Engineer: A lone glutamate sits among the many phenylalanines of this site on an archaeal DUF192 domain-containing protein.

Target: MIKNKTTNQLITTKVIRAKSFWRQGLGLMFHKRNNLIMHFKQTKTISLHNFFVFYPLEIIILNKYREVIEINPAFKPFTFYTAKNKGSYCIELGTIDATNKVSIGDVLEF

Starting nanobody: QVQLQESGGGLVQAGGSLRLSCAASEHISDNYLLGWFRQAPGKEREFVAAINWAIRRTYYADSVKGRFTISRDNAKRTQYLQMSSLKPEDTAVYYCAAIEDLGGRSIEGFKAYWGQGTQVTVSS

Here is the predicted structure of the unmutated complex.
């Protein structure tokens, strides 16, 4: 479950939590739309590929306080995305309309 | 370590056809994504076509759908891009790629082998 704590709005009830490198890709592949949370141990510039996910993704980048610092509403297949800001979490959403519920500076609960 | 070499580029008139080849130095596992990308001067490298051999699925950029066909010959360790109805806008350096699925979404889990590229020039 991902909730916007700032607005008290539910974003999604279904999410896969990436505990290991091996589980990140499995959650978003094979023609099913899924949502994924990635946690990076150190705050870093987050760079992603969309080569094995064959649908567009919505991307939310968060700092270590789970505050939204960057949004990419349309991460197309067969492209790369590098966040402009360093972050600690990345949420990849396979469901369209999720980023309409989120603004820069909002704090998310997950 | 896989090495890729493109061939078949050249100069062609608009409306013409070319077939690009990409030879691999060794067998590439069926779980790799095989693809073609292109880069025109002053532009970022863009996706053209890909084949997921394990599930027999092909993918094309909208700009080339119906004109380009990607295929693979496992016996020869070669993938092909058949290009037809070529336009001046297709002028670019074309790169083949073999992309290993390491299961990661971040770029650190992304492992790609790229060819050196072959020039395609389409004159009006």
């Amino acid at each position: 479950m991902i909730k916007n704590k700032t607005t008290n709005q539910l974003i999604t009830t279904k999410v896969i939590r990436a505990k290991s490198f091996w589980r990140q890709g499995l959650g978003l592949m094979f023609h099913k739309r899924n949502n994924l949370i990635m946690h990076f141990k150190q705050t870093k510039t987050i760079s992603l590929h969309n080569f094995f996910v064959f649908y567009p993704l919505e991307i939310i980048i968060l700092n270590k306080y789970r505050e939204v610092i960057e949004i990419n509403p349309a991460f197309k297949p067969f492209t790369f995305y590098t966040a402009k800001n360093k972050g600690s979490y990345c949420i990849e959403l396979g469901t369209i309309d999720a980023t309409n519920k989120v603004s820069i500076g909002d704090v998310l609960e997950f | 370590q896989v090495q890729l070499q493109e061939s078949g580029g050249g100069l062609v008139q608009a409306g013409g056809s070319l077939r690009l080849s990409c030879a691999a130095s060794e067998h590439i596992s069926d779980n790799y994504l095989l693809g073609w990308f292109r880069q025109a001067p002053g532009k970022e490298r863009e996706f053209v076509a890909a084949i997921n051999w394990a599930i027999r699925r092909t993918y094309y950029a909208d700009s080339v759908k119906g004109r380009f066909t990607i295929s693979r010959d496992n016996a020869k360790r070669t993938q092909y891009l058949q290009m037809s109805s070529l336009k001046p806008e297709d002028t670019a350096v074309y790169y083949c790629a073999a992309i290993e699925d390491l299961g990661g979404r971040s770029i650190e889990g992304f492992k790609a082998y790229w060819g050196q590229g072959t020039q395609v020039t389409v004159s009006s």

How are mutations to the nanobody judged?

Analyst: Structures and binding outcomes alike are computed, not measured. Numbering is sequential along each chain, without antibody conventions.

Engineer: Binder R105, in CDR3, lies against target G25, L28, L36 and M38, hydrogen-bonds to H49 and forms a salt bridge with that glutamate, E92. Binder S106 grazes the target, while I107 pairs backbones with target S47. Does R105S+S106T+I107P hurt or help?

Analyst: It is predicted to hurt, leaving no reliable pose. Serine lacks arginine's reach and charge, and proline has no backbone NH, so either could be responsible.

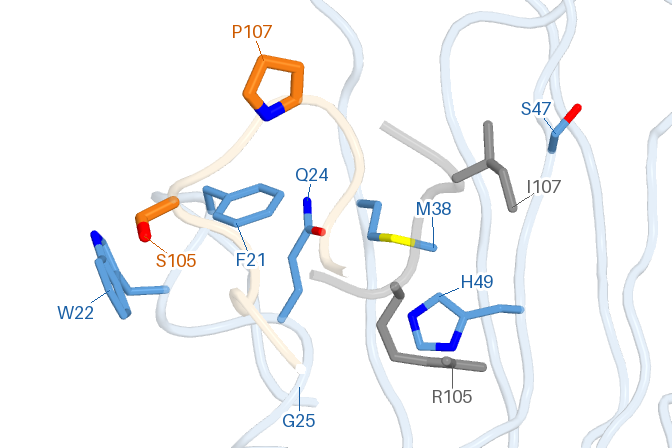
R105S and I107P overlaid on the earlier pose near target M38, S47 and H49, with old side chains gray, new ones orange and target residues blue. The close-ups each come from a single predicted structure, whose polar contacts are dashed; only those that persist from model to model count as bonds in the text.

Engineer: Binder Y59, in CDR2, rests on target F54 and F78. Should Y59L+R105V+S106N keep, gain or lose binding?

Analyst: It is expected to lose binding, and its placement is uncertain. Losing an aromatic ring and the salt bridge may both matter.

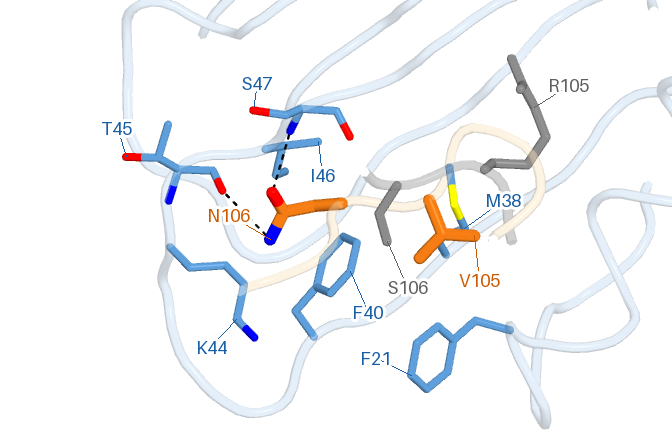
R105V and S106N near target M38, F40 and S47.

Engineer: Binder L33, in CDR1, touches target F51, F52 and F78, and A50, in CDR2, shares F78. My colleague thinks L33F+A50F binds more poorly. Does it?

Analyst: The prediction agrees, with no dependable pose. Two added rings may crowd the same patch.

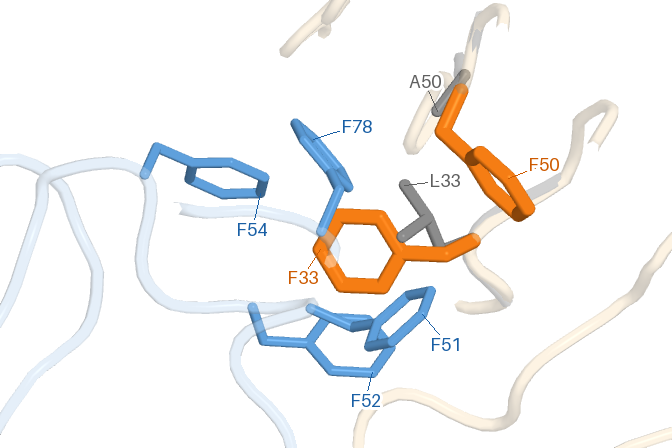
L33F and A50F overlaid on the earlier pose beside target F51, F52 and F78.

Engineer: Does R105H alone, at the salt bridge, improve or worsen binding?

Analyst: It worsens predicted binding and leaves the pose unresolved. Histidine is shorter and mostly neutral, so it probably cannot serve target E92 as arginine does.

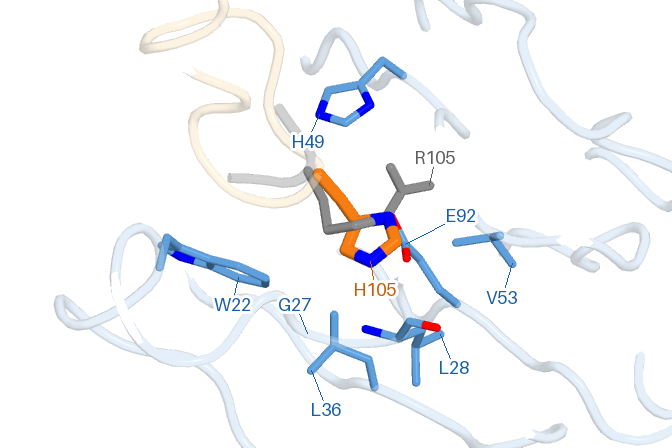
R105H near target L28, H49 and E92.

Engineer: Binder R57, in CDR2, hydrogen-bonds to target H31. Is R57M+S106N an improvement or a regression?

Analyst: A predicted regression, again without a trustworthy pose. Methionine cannot make that side-chain bond, though the asparagine may share the blame.

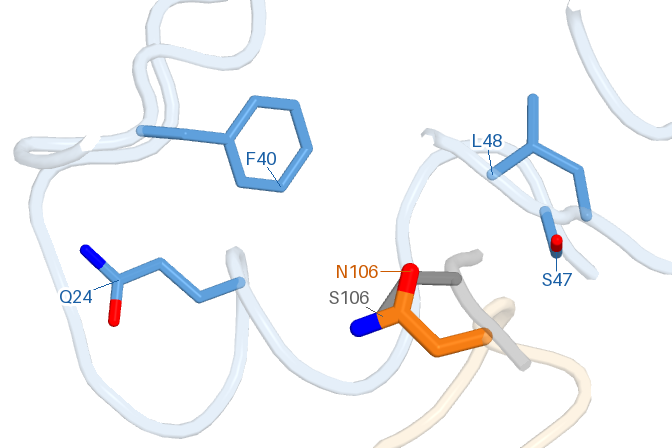
S106N near target F40, S47 and L48.

Engineer: Binder L33 sits on phenylalanines, and S106 only brushes target S47, L48 and H49. How does L33Y+S106T change affinity?

Analyst: It raises predicted affinity and becomes the incumbent. Y33 meets target F30 and F52, T106 meets target W22 and F40, and binder E44 gains a salt bridge to target K76. The added ring and methyl group plausibly both suit this aromatic surface.

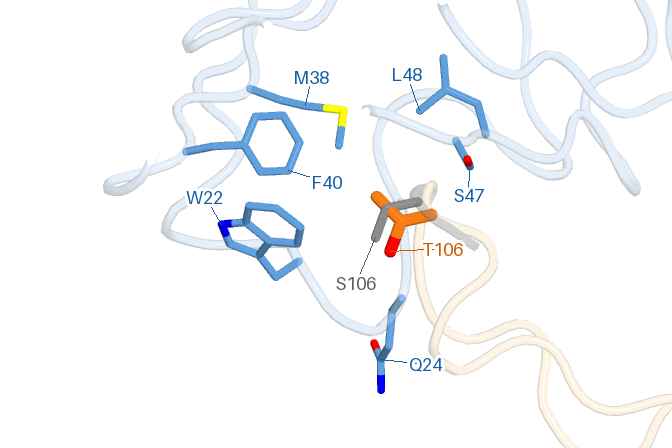
S106T near target W22 and F40.

Engineer: Binder D101, in CDR3, now has no stable contact. Does D101L hurt or help?

Analyst: Neither, by prediction, so the incumbent stays. L101 reaches target M29 and F52, but binder L102 loses target M29 and F30, which may cancel the gain.

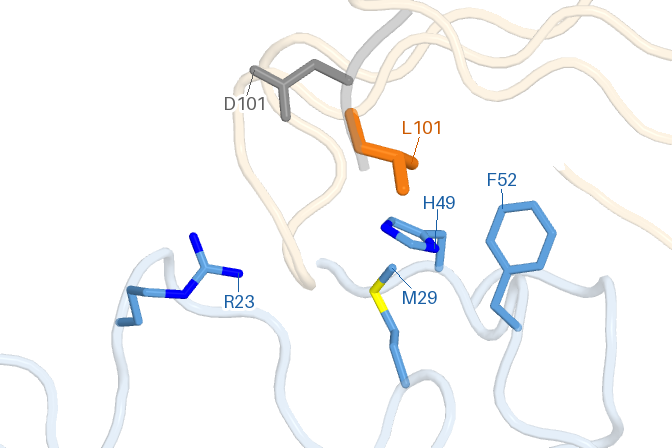
D101L near target M29 and F52.

Engineer: In CDR3, L102 contacts target M29, F30, H49 and F52, and F110 covers target H49, F51 and F80. What is expected of L102W+R105N+F110Y?

Analyst: A large predicted loss, with no credible pose. Extra bulk may compound the removal of arginine.

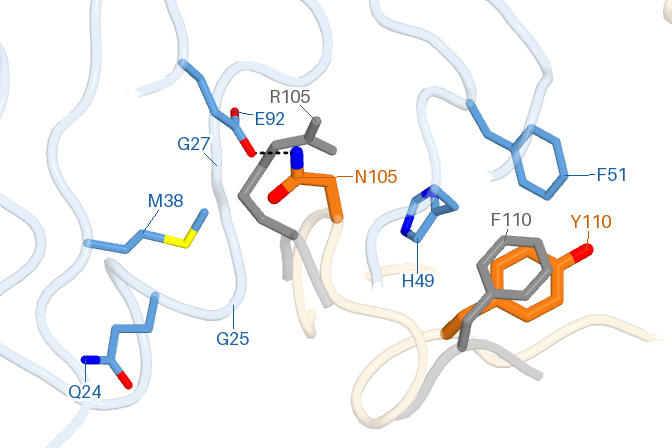
R105N and F110Y near target H49, F51 and E92.

Engineer: Binder Y33 touches target F30 and F52, and Y59 touches target F30 and F54. Is my colleague right that Y33M+Y59W+R105N binds more poorly?

Analyst: Yes, in the model. The pose shifts, and M33 and W59 both reach target F78. N105 hydrogen-bonds to target E92 but lacks the salt bridge and the packing on L28, L36 and M38, which may outweigh the new contacts.

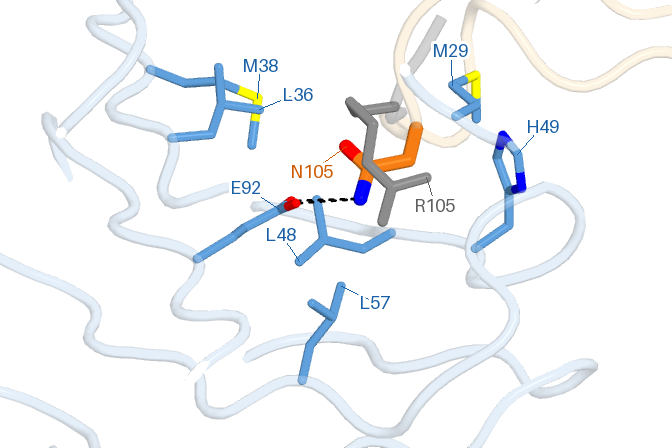
R105N near target M38, H49 and E92.

Engineer: Binder I99, in CDR3, leans on target F51 and F52, and I107 on target S47, L48 and F80. Does I99W+R105D+I107V improve or worsen binding?

Analyst: Predicted binding is far worse, and no pose is convincing. Aspartate could repel target E92, and tryptophan may not fit.

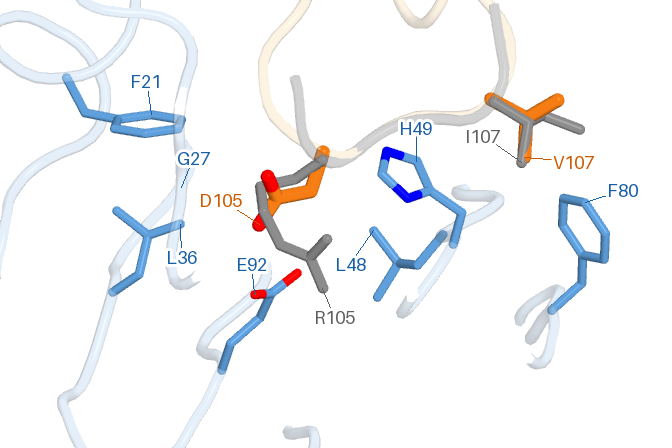
R105D and I107V near target H49, F80 and E92.

Engineer: L102R+R105Y replaces the leucine on target M29 and F30 and the arginine at target E92. Improvement or regression?

Analyst: A large computed regression, with no settled pose. Moving the charge from an acidic partner to a greasy patch probably suits neither position.

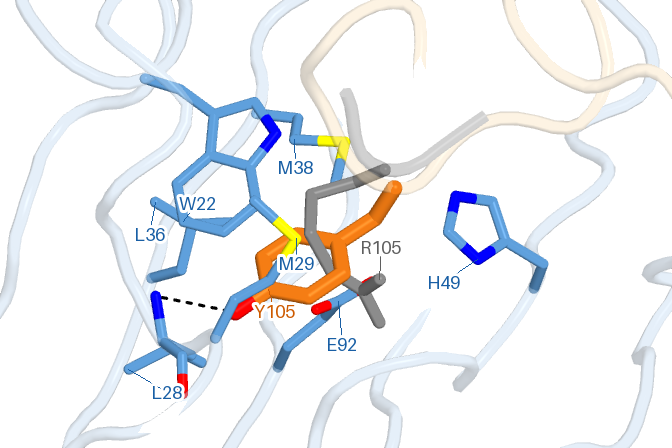
R105Y near target L36, M38 and E92.

Engineer: Binder R56, in CDR2, lacks lasting contacts, as does D101, while I107 lies along target S47. How does R56G+D101L+I107A affect affinity?

Analyst: Modelled affinity rises, making this the incumbent. L101 contacts target M29, H49 and F52, and A107 keeps the backbone bond and isoleucine's packing partners. G56 makes no steady contact. D101L alone looks neutral, so the gain presumably needs at least one other mutation, but the contacts don't show which.

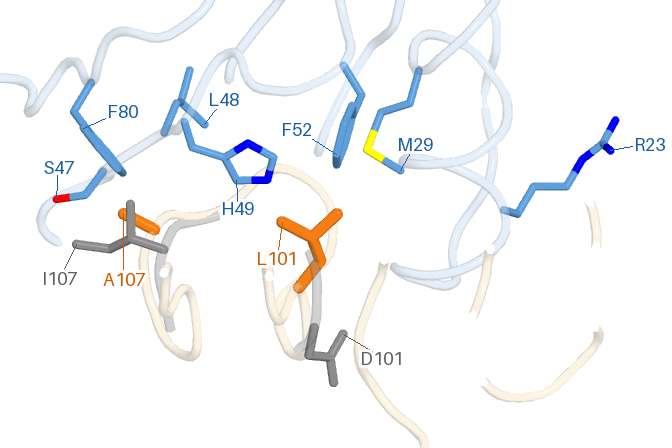
I107A and D101L near target M29, S47, F52 and F80.

Engineer: Binder Y59 now rests on target F30, and G103, in CDR3, skims target F21. Does Y59N+G103H hurt or help?

Analyst: The model says it hurts. N59 keeps its contact and H103 finds no stable partner, while binder L101 loses target F52 and R105 loses target G25 and L28. The loop may need glycine's flexibility.

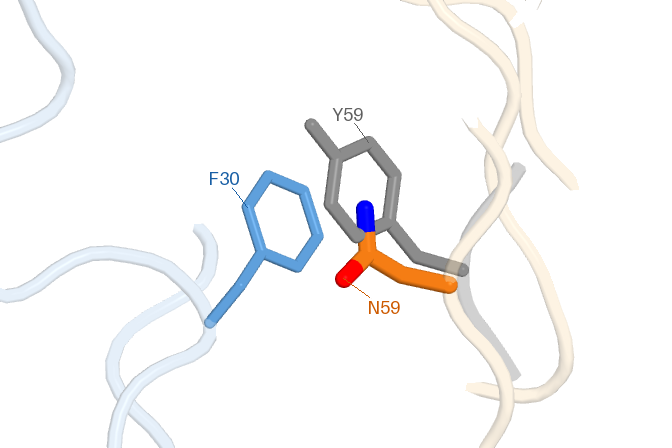
Y59N beside target F30.

Engineer: Binder F110 covers target H49, F51 and F80. Should F110I keep, gain or lose binding?

Analyst: It is expected to gain, and is carried forward. I110 keeps those partners and adds target F52, while binder R105 regains target L36, though some contacts elsewhere drop out. A compact, branched side chain may nest better among the rings.

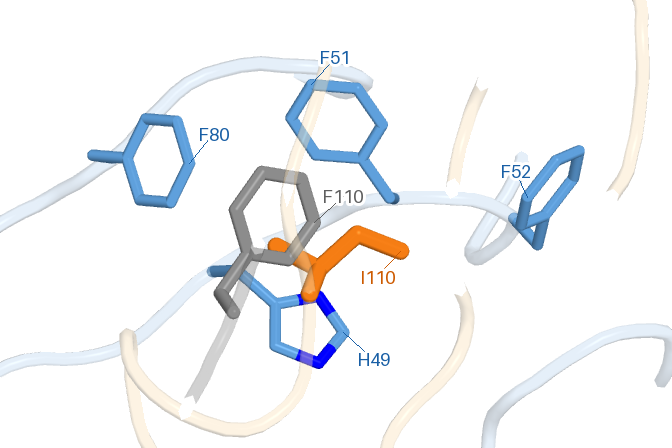
F110I among target H49, F51, F52 and F80.

Engineer: Binder I99 touches target F51 and F52, and A107 touches target S47 and F80. Does I99H+A107L bind more poorly, as my colleague suspects?

Analyst: Yes, much more poorly by prediction. Both positions keep their partners, and binder I110 loses target F80, which hardly explains so large a drop. Burying polar histidine against phenylalanines may contribute.

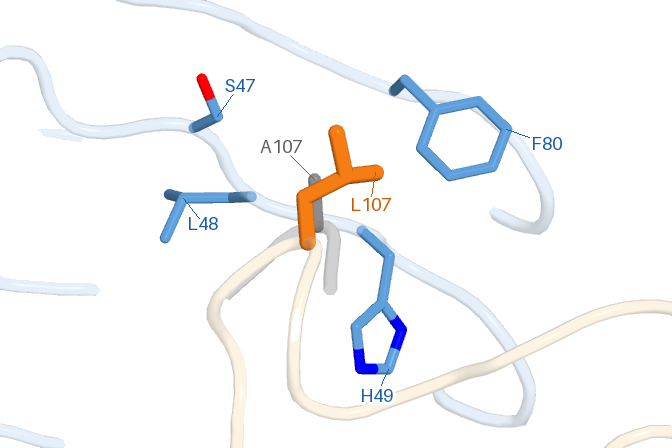
A107L near target S47 and F80.

Engineer: In CDR3, G109 grazes target H49 and A112 touches target F51. Does G109D+A112I improve or worsen binding?

Analyst: It improves computed binding and takes over as incumbent. I112 spans target F51 and F80, binder L101 gains target F30 and F52, and D109 only brushes target F21. Better hydrophobic coverage is a likely reason, though neither mutation is isolated.

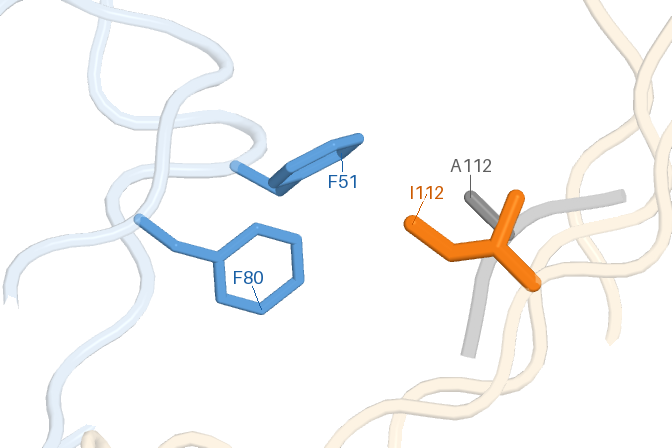
A112I beside target F51 and F80.

Engineer: Binder R105 now also contacts target Q24 and N50, besides H49, E92 and the hydrophobic residues. Is R105I an improvement or a regression?

Analyst: A regression, as modelled. I105 keeps the backbone bond to target H49 and touches M38 and L48, but the salt bridge goes, as does binder G103's bond to target G25. Hydrophobic bulk alone appears insufficient.

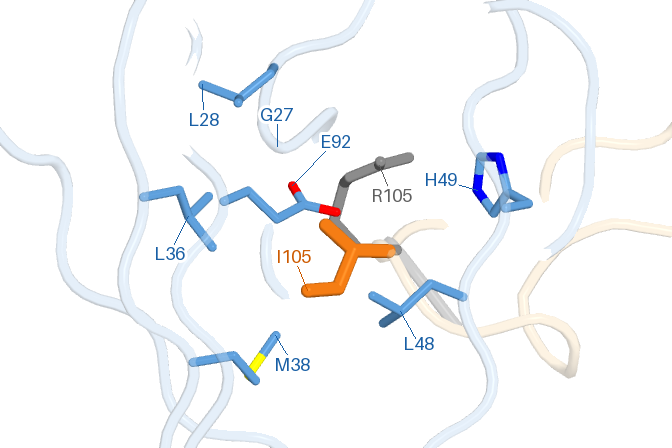
R105I near target M38, L48, H49 and E92.

Engineer: Binder R105 pairs with target E92, and I112 spans target F51 and F80. What does R105Y+I112T do to affinity?

Analyst: It sharply lowers predicted affinity. Y105 touches target A18 and M38 without the salt bridge, and T112 loses target F80. Both losses probably count.

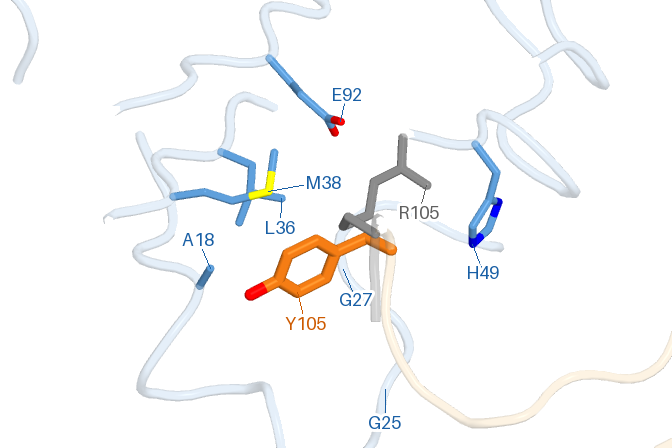
R105Y near target A18, M38 and E92.

Engineer: Which design comes out best overall?

Analyst: The one carrying L33Y+R56G+D101L+S106T+I107A+G109D+F110I+A112I, with a confidently modelled interface and far better predicted binding than the start.

Final nanobody: QVQLQESGGGLVQAGGSLRLSCAASEHISDNYYLGWFRQAPGKEREFVAAINWAIGRTYYADSVKGRFTISRDNAKRTQYLQMSSLKPEDTAVYYCAAIELLGGRTAEDIKIYWGQGTQVTVSS

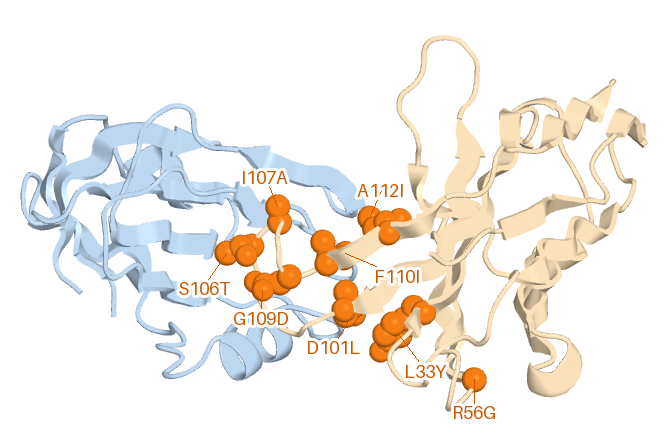
The final complex, with the target pale blue, the binder pale orange and side chains that differ from the start as orange spheres.

Engineer: What does this target want from a binder?

Analyst: The predictions favor arginine at binder position 105, long enough to cross target L28, L36 and M38 and charged to pair with E92. Around it, binder G103, G104, R105 and A107 use their backbones to bond with target G25, H49 and S47, and T106 rests on target F40.

They also favor aliphatic side chains at binder positions 99, 101, 110 and 112, covering target M29, F30, F51, F52 and F80. Binder Y33 and Y59 and framework F37 and F47 add aromatic packing.

Avoid replacing R105, since every variant that does so has weaker predicted binding. Be wary of proline at 107, histidine at 99 or 103, paired phenylalanines at 33 and 50, and tryptophan or arginine at 102, although that evidence comes only from combined mutations.